# Side-chain changes in a minibinder for a PadR domain

The site on this target, a PadR N-terminal domain-containing transcription regulator from Spirochaetota, posed a problem of mixed chemistry. Aliphatic and aromatic side chains lay among charged ones, beside a loop with exposed backbone groups. A helical minibinder had to cover the nonpolar surface without leaving buried polar groups short of partners.

Target sequence: MERDEELLEKWKSQFRKGFLELCLLELLSAEGRSYGLAIMERMRDLGLDISEGTLYPLLMRLTKDGSIAASWETPEVGHPRKYYTITSLGATLLSAMIEEYDRSQAVRTGISGGGKAE

Starting binder sequence: SSPTVKKLFKMAKELFDIIEEIRELMAKGEDPKRVKELKKKLEKTFDEYLKLLEELKAAGGTPPKIIKKLEDKASEIGFKAEYVLQ

Predicted complex (target, then binder):
Amino acid sequence: MERDEELLEKWKSQFRKGFLELCLLELLSAEGRSYGLAIMERMRDLGLDISEGTLYPLLMRLTKDGSIAASWETPEVGHPRKYYTITSLGATLLSAMIEEYDRSQAVRTGISGGGKAE
Amino acid sequence: SSPTVKKLFKMAKELFDIIEEIRELMAKGEDPKRVKELKKKLEKTFDEYLKLLEELKAAGGTPPKIIKKLEDKASEIGFKAEYVLQ
Repeated sequence: MERDEELLEKWKSQFRKGFLELCLLELLSAEGRSYGLAIMERMRDLGLDISEGTLYPLLMRLTKDGSIAASWETPEVGHPRKYYTITSLGATLLSAMIEEYDRSQAVRTGISGGGKAE
Repeated sequence: SSPTVKKLFKMAKELFDIIEEIRELMAKGEDPKRVKELKKKLEKTFDEYLKLLEELKAAGGTPPKIIKKLEDKASEIGFKAEYVLQ
């Protein structure tokens, strides 16, 4: 692997840690409760390919932190699934995360715009 | 450790083994009757695991560390099962 590709992948890995958390909370807020495979499929459709090895630990951590809630549901036909919903804490954090995300975009654009009026 | 705790750890191992066998058979395109049988067993056994875990939690007296281990296994089993049962 070329050195510049390796450095880019390292940067992307760090960048995505917080971004994925924001995206997951926003997905649950906007689209309602979901389960692991459905979340992965929906993120892929939106252009963000997430592995099982990345999503599973994130769901566990967010559940432990109280940003999302998990419950087991067994349908009359089929297997138990662990469903996730955003909590009031998660929704409050999501609103703050969106504001911080928007602010970070303004900072980057301000630097690259070099004194250009917005 | 309690007989219920021992049973749950045994069931978790069985569930992981079933998932792995389904994954292997599906990857090779082999033995669709066995795959169907294993999927039904996975669904039934996992439902029993969750019910027994809830009974264990309600009864009290089990160290929280043990409960957490069994819950973590349930979460991992559920996530992996989604890939093979979709």

All structures and binding changes here were computed by a predictive model, not measured. Each mutant was made from, and compared with, the working design, meaning the best sequence up to that point.

1. Relative to the starting design, asparagine in place of Glu82, in the binder's third helix, was predicted to disfavor complex formation. The glutamate had rested against target Leu37 and hydrogen-bonded to its backbone, which a shorter, neutral side chain might do less well. The mutant could not be placed reliably on the target and was dropped.

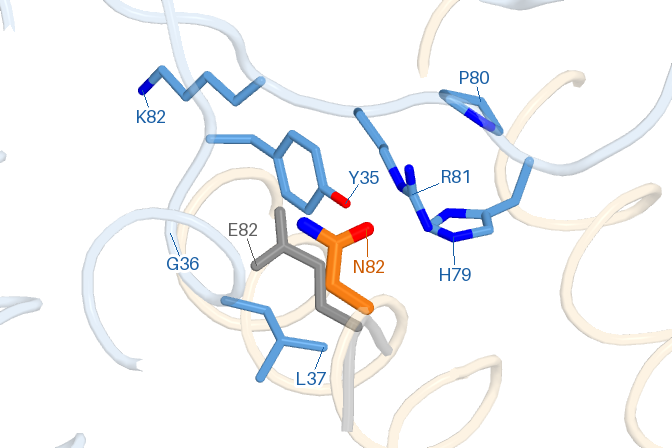
Asparagine in place of Glu82, overlaid on the earlier pose near target Gly36, Leu37 and Arg81, with the old side chain gray, the new one orange and target residues blue. In every panel, a dashed line is a polar contact in that particular model; some don't hold up in repeat predictions, and the text doesn't count them.

2. With aspartate in place of Leu50 in the second helix and asparagine in place of Tyr83 in the third, predicted binding was reduced. The leucine had covered target Trp72 and Pro80, and the tyrosine had lain against target Met40 and Glu52. Small polar groups probably suited these surfaces poorly, but no dependable pose emerged and neither change could be blamed alone. Both were discarded.

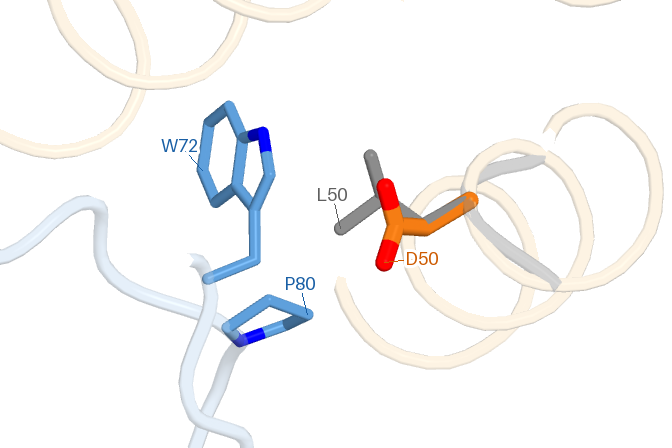
Aspartate in place of Leu50, overlaid on the earlier pose beside target Trp72 and Pro80.

3. Per the model, binding moved downward with arginine in place of Phe46 in the second helix and serine in place of Ala74 in the third. The phenylalanine had contacted target Trp72 and Pro80, while the alanine only grazed Trp72. A charge beside those rings may have been costly, although the changes came together and the mutant's placement was uncertain. The starting design remained the working design.

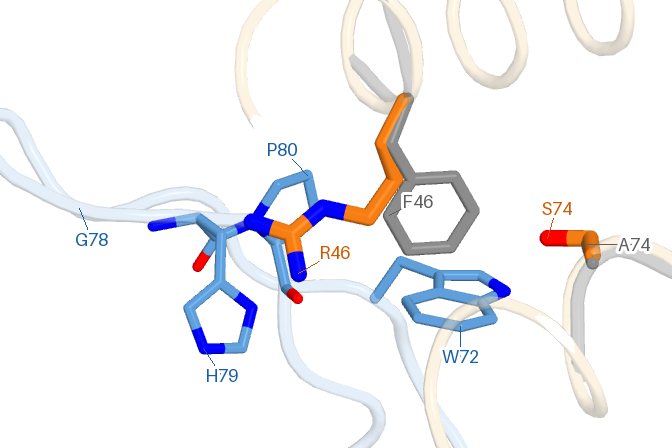
Arginine in place of Phe46 and serine in place of Ala74, overlaid on the earlier pose near target Trp72 and Pro80.

4. Phenylalanine in place of Tyr83, together with arginine in place of Gln86 at the binder's C terminus, left predicted affinity greatly improved. Lacking the hydroxyl, the ring still met target Met40 and Glu52 and now reached Leu37 too. The arginine kept the glutamine's contact with target Leu37 and added a salt bridge to target Glu41. Elsewhere, binder Arg23 paired with target Glu52, and binder Ser75 gained a hydrogen bond to target Tyr56 and packing against Lys82. Binder Glu43 lost target Gly78 and His79, and binder Asp47 lost target Thr74. Better nonpolar burial and new charge pairs could both have contributed, and the two changes were carried forward together.

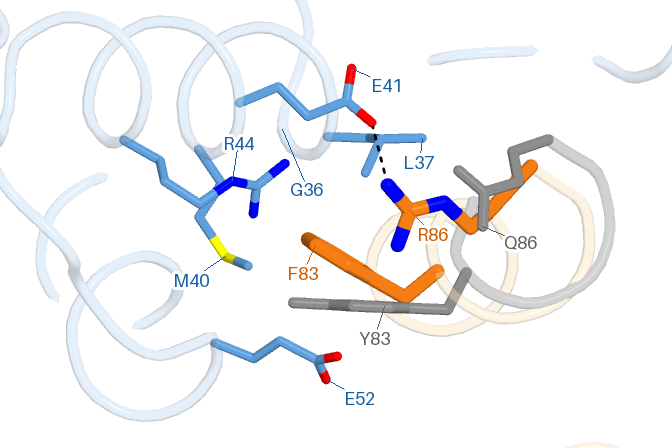
Phenylalanine in place of Tyr83 and arginine in place of Gln86, with target Leu37, Met40, Glu41 and Glu52.

5. With aspartate in place of Arg86, modelled engagement of the target persisted essentially unchanged. The aspartate still touched target Leu37, but traded the bridge to Glu41 for one to target Arg81 and a hydrogen bond to target His79. With partners of both signs nearby, this position apparently accepted either charge. The arginine stayed.

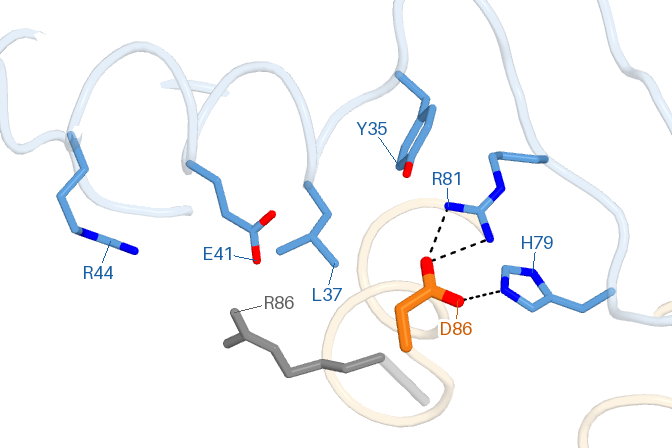
Aspartate in place of Arg86, with target Leu37, Glu41, His79 and Arg81.

6. Leucine in place of Ala74 was predicted to make the design bind about as well as before. The larger side chain settled against target Trp72, but binder Leu50 lost its contact with that ring, and binder Glu82 lost one with target Tyr35. Gains and losses may have cancelled, and the alanine was kept.

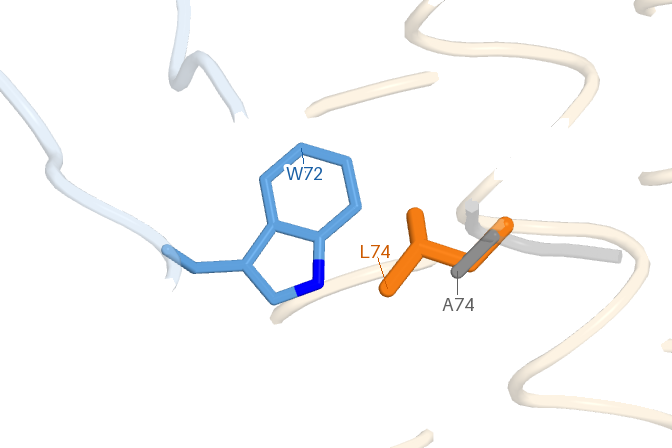
Leucine in place of Ala74, beside target Trp72.

7. Relative to the working design, alanine in place of both Leu50 and Phe83 seemed, in the model, to disfavor complex formation strongly. The leucine had covered target Trp72 and Pro80, and the phenylalanine had spanned target Leu37, Met40 and Glu52. Methyl groups probably left too much of these patches uncovered, though there was no trustworthy pose to confirm it. Neither change was kept.

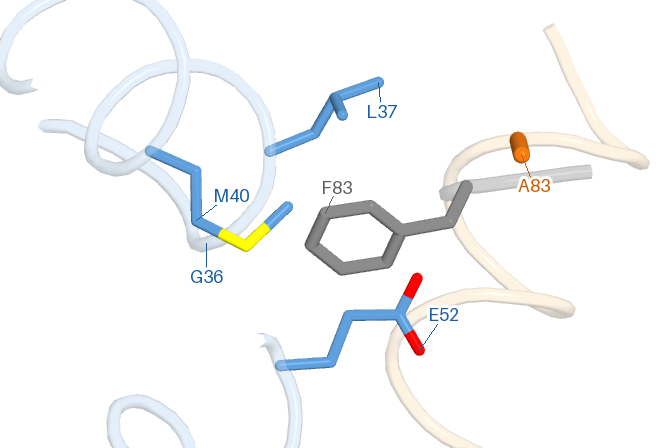
Alanine in place of Phe83, with target Leu37, Met40 and Glu52.

8. With lysine in place of Asp47, in the second helix, predicted binding was enhanced. In the working design, the aspartate had only brushed target Pro80. The lysine lay along target Thr74 and Pro80 and hydrogen-bonded to the backbone of target Pro75, Glu76 and Gly78. Lysine offers a long hydrocarbon stem and an amino group that can donate to backbone carbonyls, which likely explained its fit to this loop. Binder Glu43 also regained target Gly78 and His79. The lysine joined the working design.

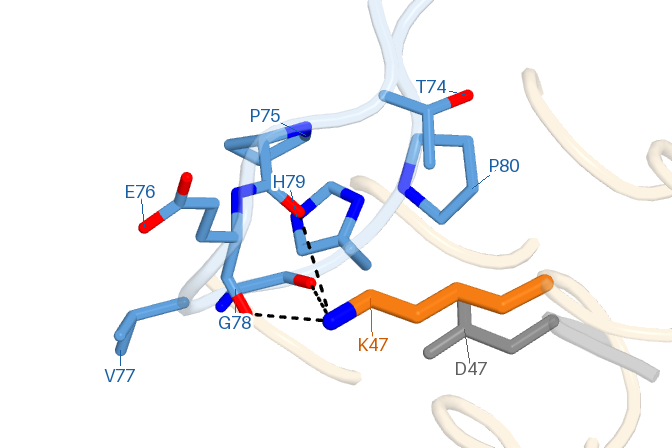
Lysine in place of Asp47, with the target loop from Thr74 to Pro80.

9. After valine was put in place of Leu50, computed binding moved downward. Valine still touched target Pro80 but no longer reached Trp72, and binder Glu43 lost target His79. Nonpolar character alone seemed insufficient here, with leucine's extra reach probably mattering too. The leucine was retained.

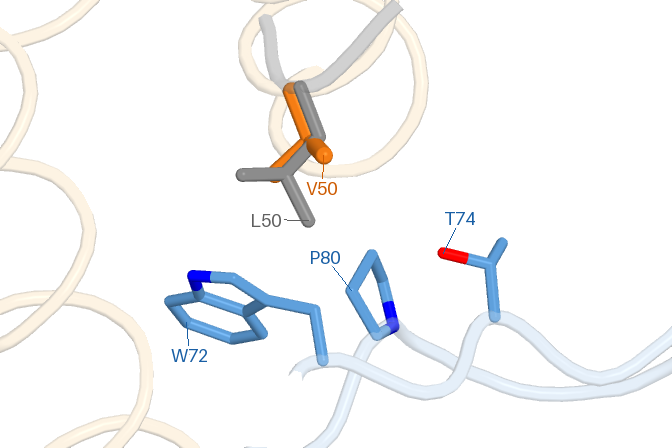
Valine in place of Leu50, with target Trp72, Thr74 and Pro80.

10. With histidine in place of both Lys47 and the third helix's Leu85, predicted affinity was roughly retained. Binder His47 kept the packing against target Thr74 and Pro80, but of the backbone hydrogen bonds only the one to Gly78 remained. Binder His85 preserved the leucine's contact with target His79 and added a hydrogen bond to it. The changes may have offset each other or each mattered little, and neither was adopted.

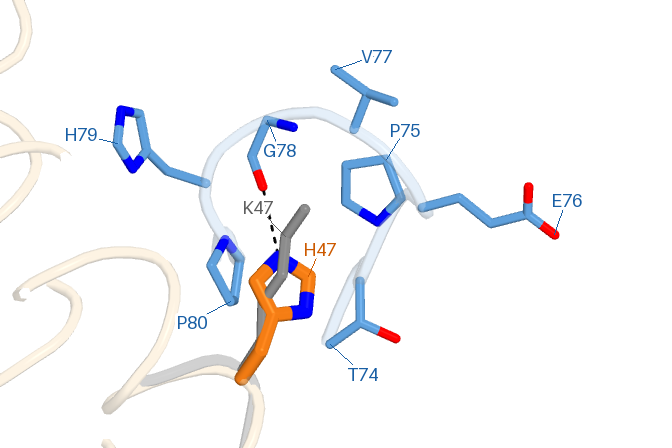
Histidine in place of Lys47, with target Thr74, Gly78 and Pro80.

11. With glutamate in place of Phe46 and arginine in place of Ser75 in the third helix, modelled engagement waned sharply. The phenylalanine had lain against target Trp72 and Pro80, and the serine had hydrogen-bonded to target Tyr56 and Lys82. Glutamate may have brought charge onto a nonpolar patch, while arginine may have crowded the site or repelled the target lysine. Without a reliable pose, both explanations stayed tentative. The mutant was set aside.

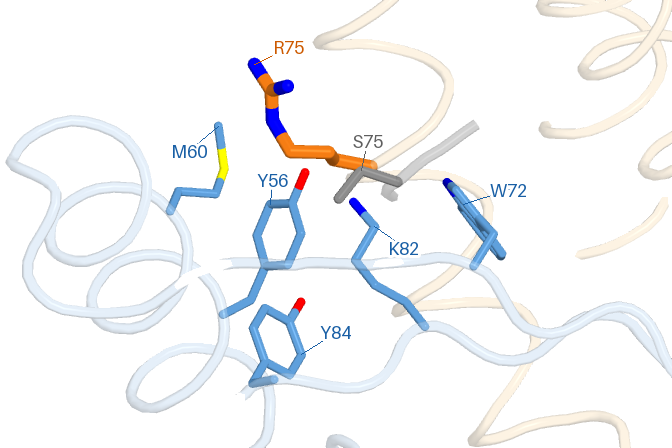
Arginine in place of Ser75, with target Tyr56, Met60, Trp72 and Lys82.

12. Lysine in place of Glu76 and aspartate in place of Phe79, both in the third helix, were predicted to make the design bind far worse. The glutamate had met target Tyr56 through packing and a backbone hydrogen bond, whereas the lysine found no lasting partner. The phenylalanine had nestled among target Gly36, Glu52, Leu55, Tyr56 and Leu59, of which aspartate reached only Tyr56. Binder Arg23 lost its salt bridge and binder Ser75 its bond to target Tyr56. A new bridge from binder Glu82 to target Arg81 apparently could not compensate, and both changes were dropped.

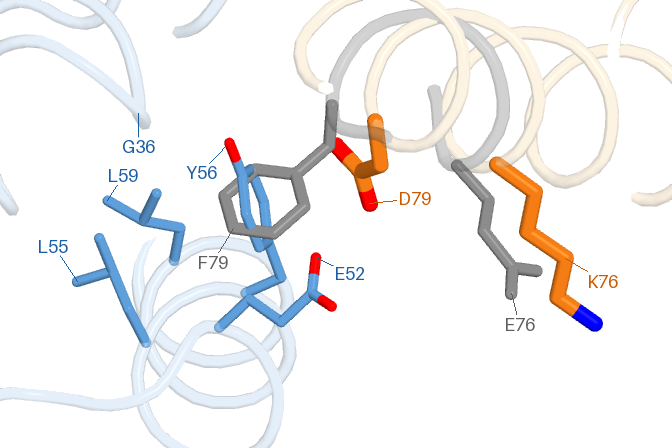
Aspartate in place of Phe79 and lysine in place of Glu76, with target Gly36, Glu52, Leu55, Tyr56 and Leu59.

13. Compared with the working design, valine in place of Phe79 was predicted to disfavor complex formation. Although nonpolar, valine also reached only target Tyr56. Binder Glu82 gained packing against target Leu37, but binder Arg23 and Ser75 again lost their bonds to target Glu52 and Tyr56, respectively. This single change suggested that the large ring both filled the pocket and supported the polar contacts around it. The phenylalanine stayed.

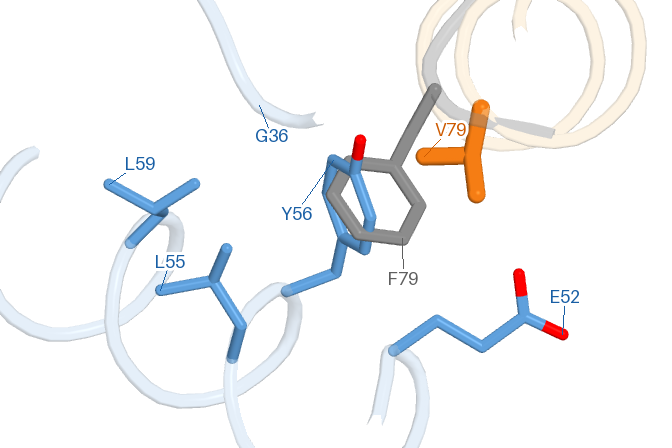
Valine in place of Phe79, with target Gly36, Leu55, Tyr56 and Leu59.

14. With asparagine in place of Arg23 in the first helix and leucine in place of Ser75, expected binding was greatly reduced. The asparagine made no stable contact, so the bridge to target Glu52 disappeared. The leucine pressed against target Tyr56 and Met60, but could not supply the serine's hydrogen bonds to Tyr56 and Lys82. Binder Phe79 also exchanged target Leu59 for Met40. New packing seemed a poor substitute for the lost polar bonds, though the cost could not be assigned to either change. Neither was kept.

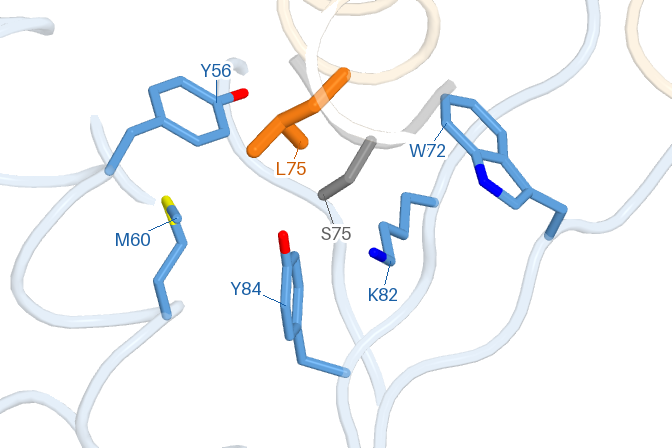
Leucine in place of Ser75, with target Tyr56, Met60 and Lys82.

15. According to the model, glutamine in place of Phe83 moved binding downward. Glutamine kept the contact with target Glu52 but lost Leu37 and Met40. Binder Arg23 lost its salt bridge, binder Ser75 its bond to target Tyr56, and binder Phe79 its contact with target Leu59. A flexible amide probably covered this nonpolar patch less well than the ring, which was retained.

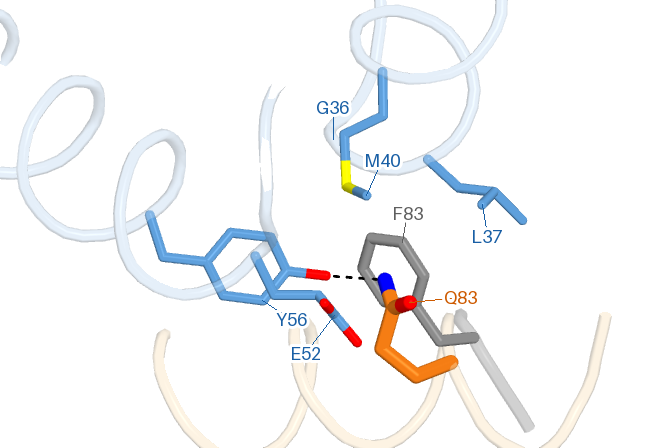
Glutamine in place of Phe83, with target Leu37, Met40 and Glu52.

16. With threonine in place of Glu43 and leucine in place of Phe46, both in the second helix, predicted engagement intensified. The threonine kept target His79 but lost Gly78, and the leucine kept target Pro80 but lost Trp72. These contacts did not explain the gain, and neither change was tested alone. Both were carried forward.

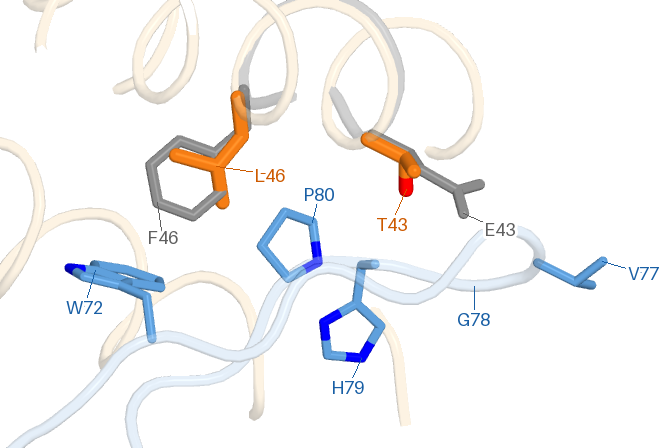
Threonine in place of Glu43 and leucine in place of Phe46, with target Trp72, Gly78, His79 and Pro80.

Mutant 16 was the best design overall, with a confidently modelled interface and far better predicted binding than the start. It differed from the start by Thr43, Leu46, Lys47, Phe83 and Arg86.

Final binder sequence: SSPTVKKLFKMAKELFDIIEEIRELMAKGEDPKRVKELKKKLTKTLKEYLKLLEELKAAGGTPPKIIKKLEDKASEIGFKAEFVLR

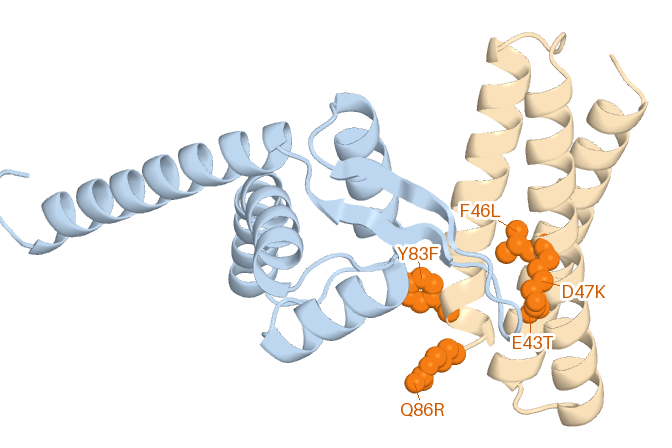
The whole final complex, with the target pale blue, the binder pale orange and the side chains that differ from the start as orange spheres.

Against the target's helices, the predictions favored large nonpolar rings: binder Phe79 in the pocket lined by target Leu55, Tyr56 and Leu59, and binder Phe83 over target Leu37 and Met40. Around these they favored well-matched polar groups. Binder Glu82 bonded to the backbone of target Gly36 and Leu37, the small hydroxyl of binder Ser75 linked target Tyr56 and Lys82, and binder Arg23 paired with target Glu52. The evidence for the last two came only from double mutants.

Along the target's strand and loop, the predictions favored leucine at binder position 50 to span target Trp72 and Pro80, and a hydrogen-bond donor such as lysine at binder position 47 to meet the loop backbone. Binder Thr43 and Leu46 were favored as a pair. Binder positions 74, 85 and 86 appeared more tolerant, and in the final model Arg86 even sat near the like charge of target Arg81, without its earlier salt bridge. The predictions argued against shrinking binder residues 50, 79 or 83, or losing the glutamate at 82. Less directly, they also argued against charge at binder position 46 and bulk at 75.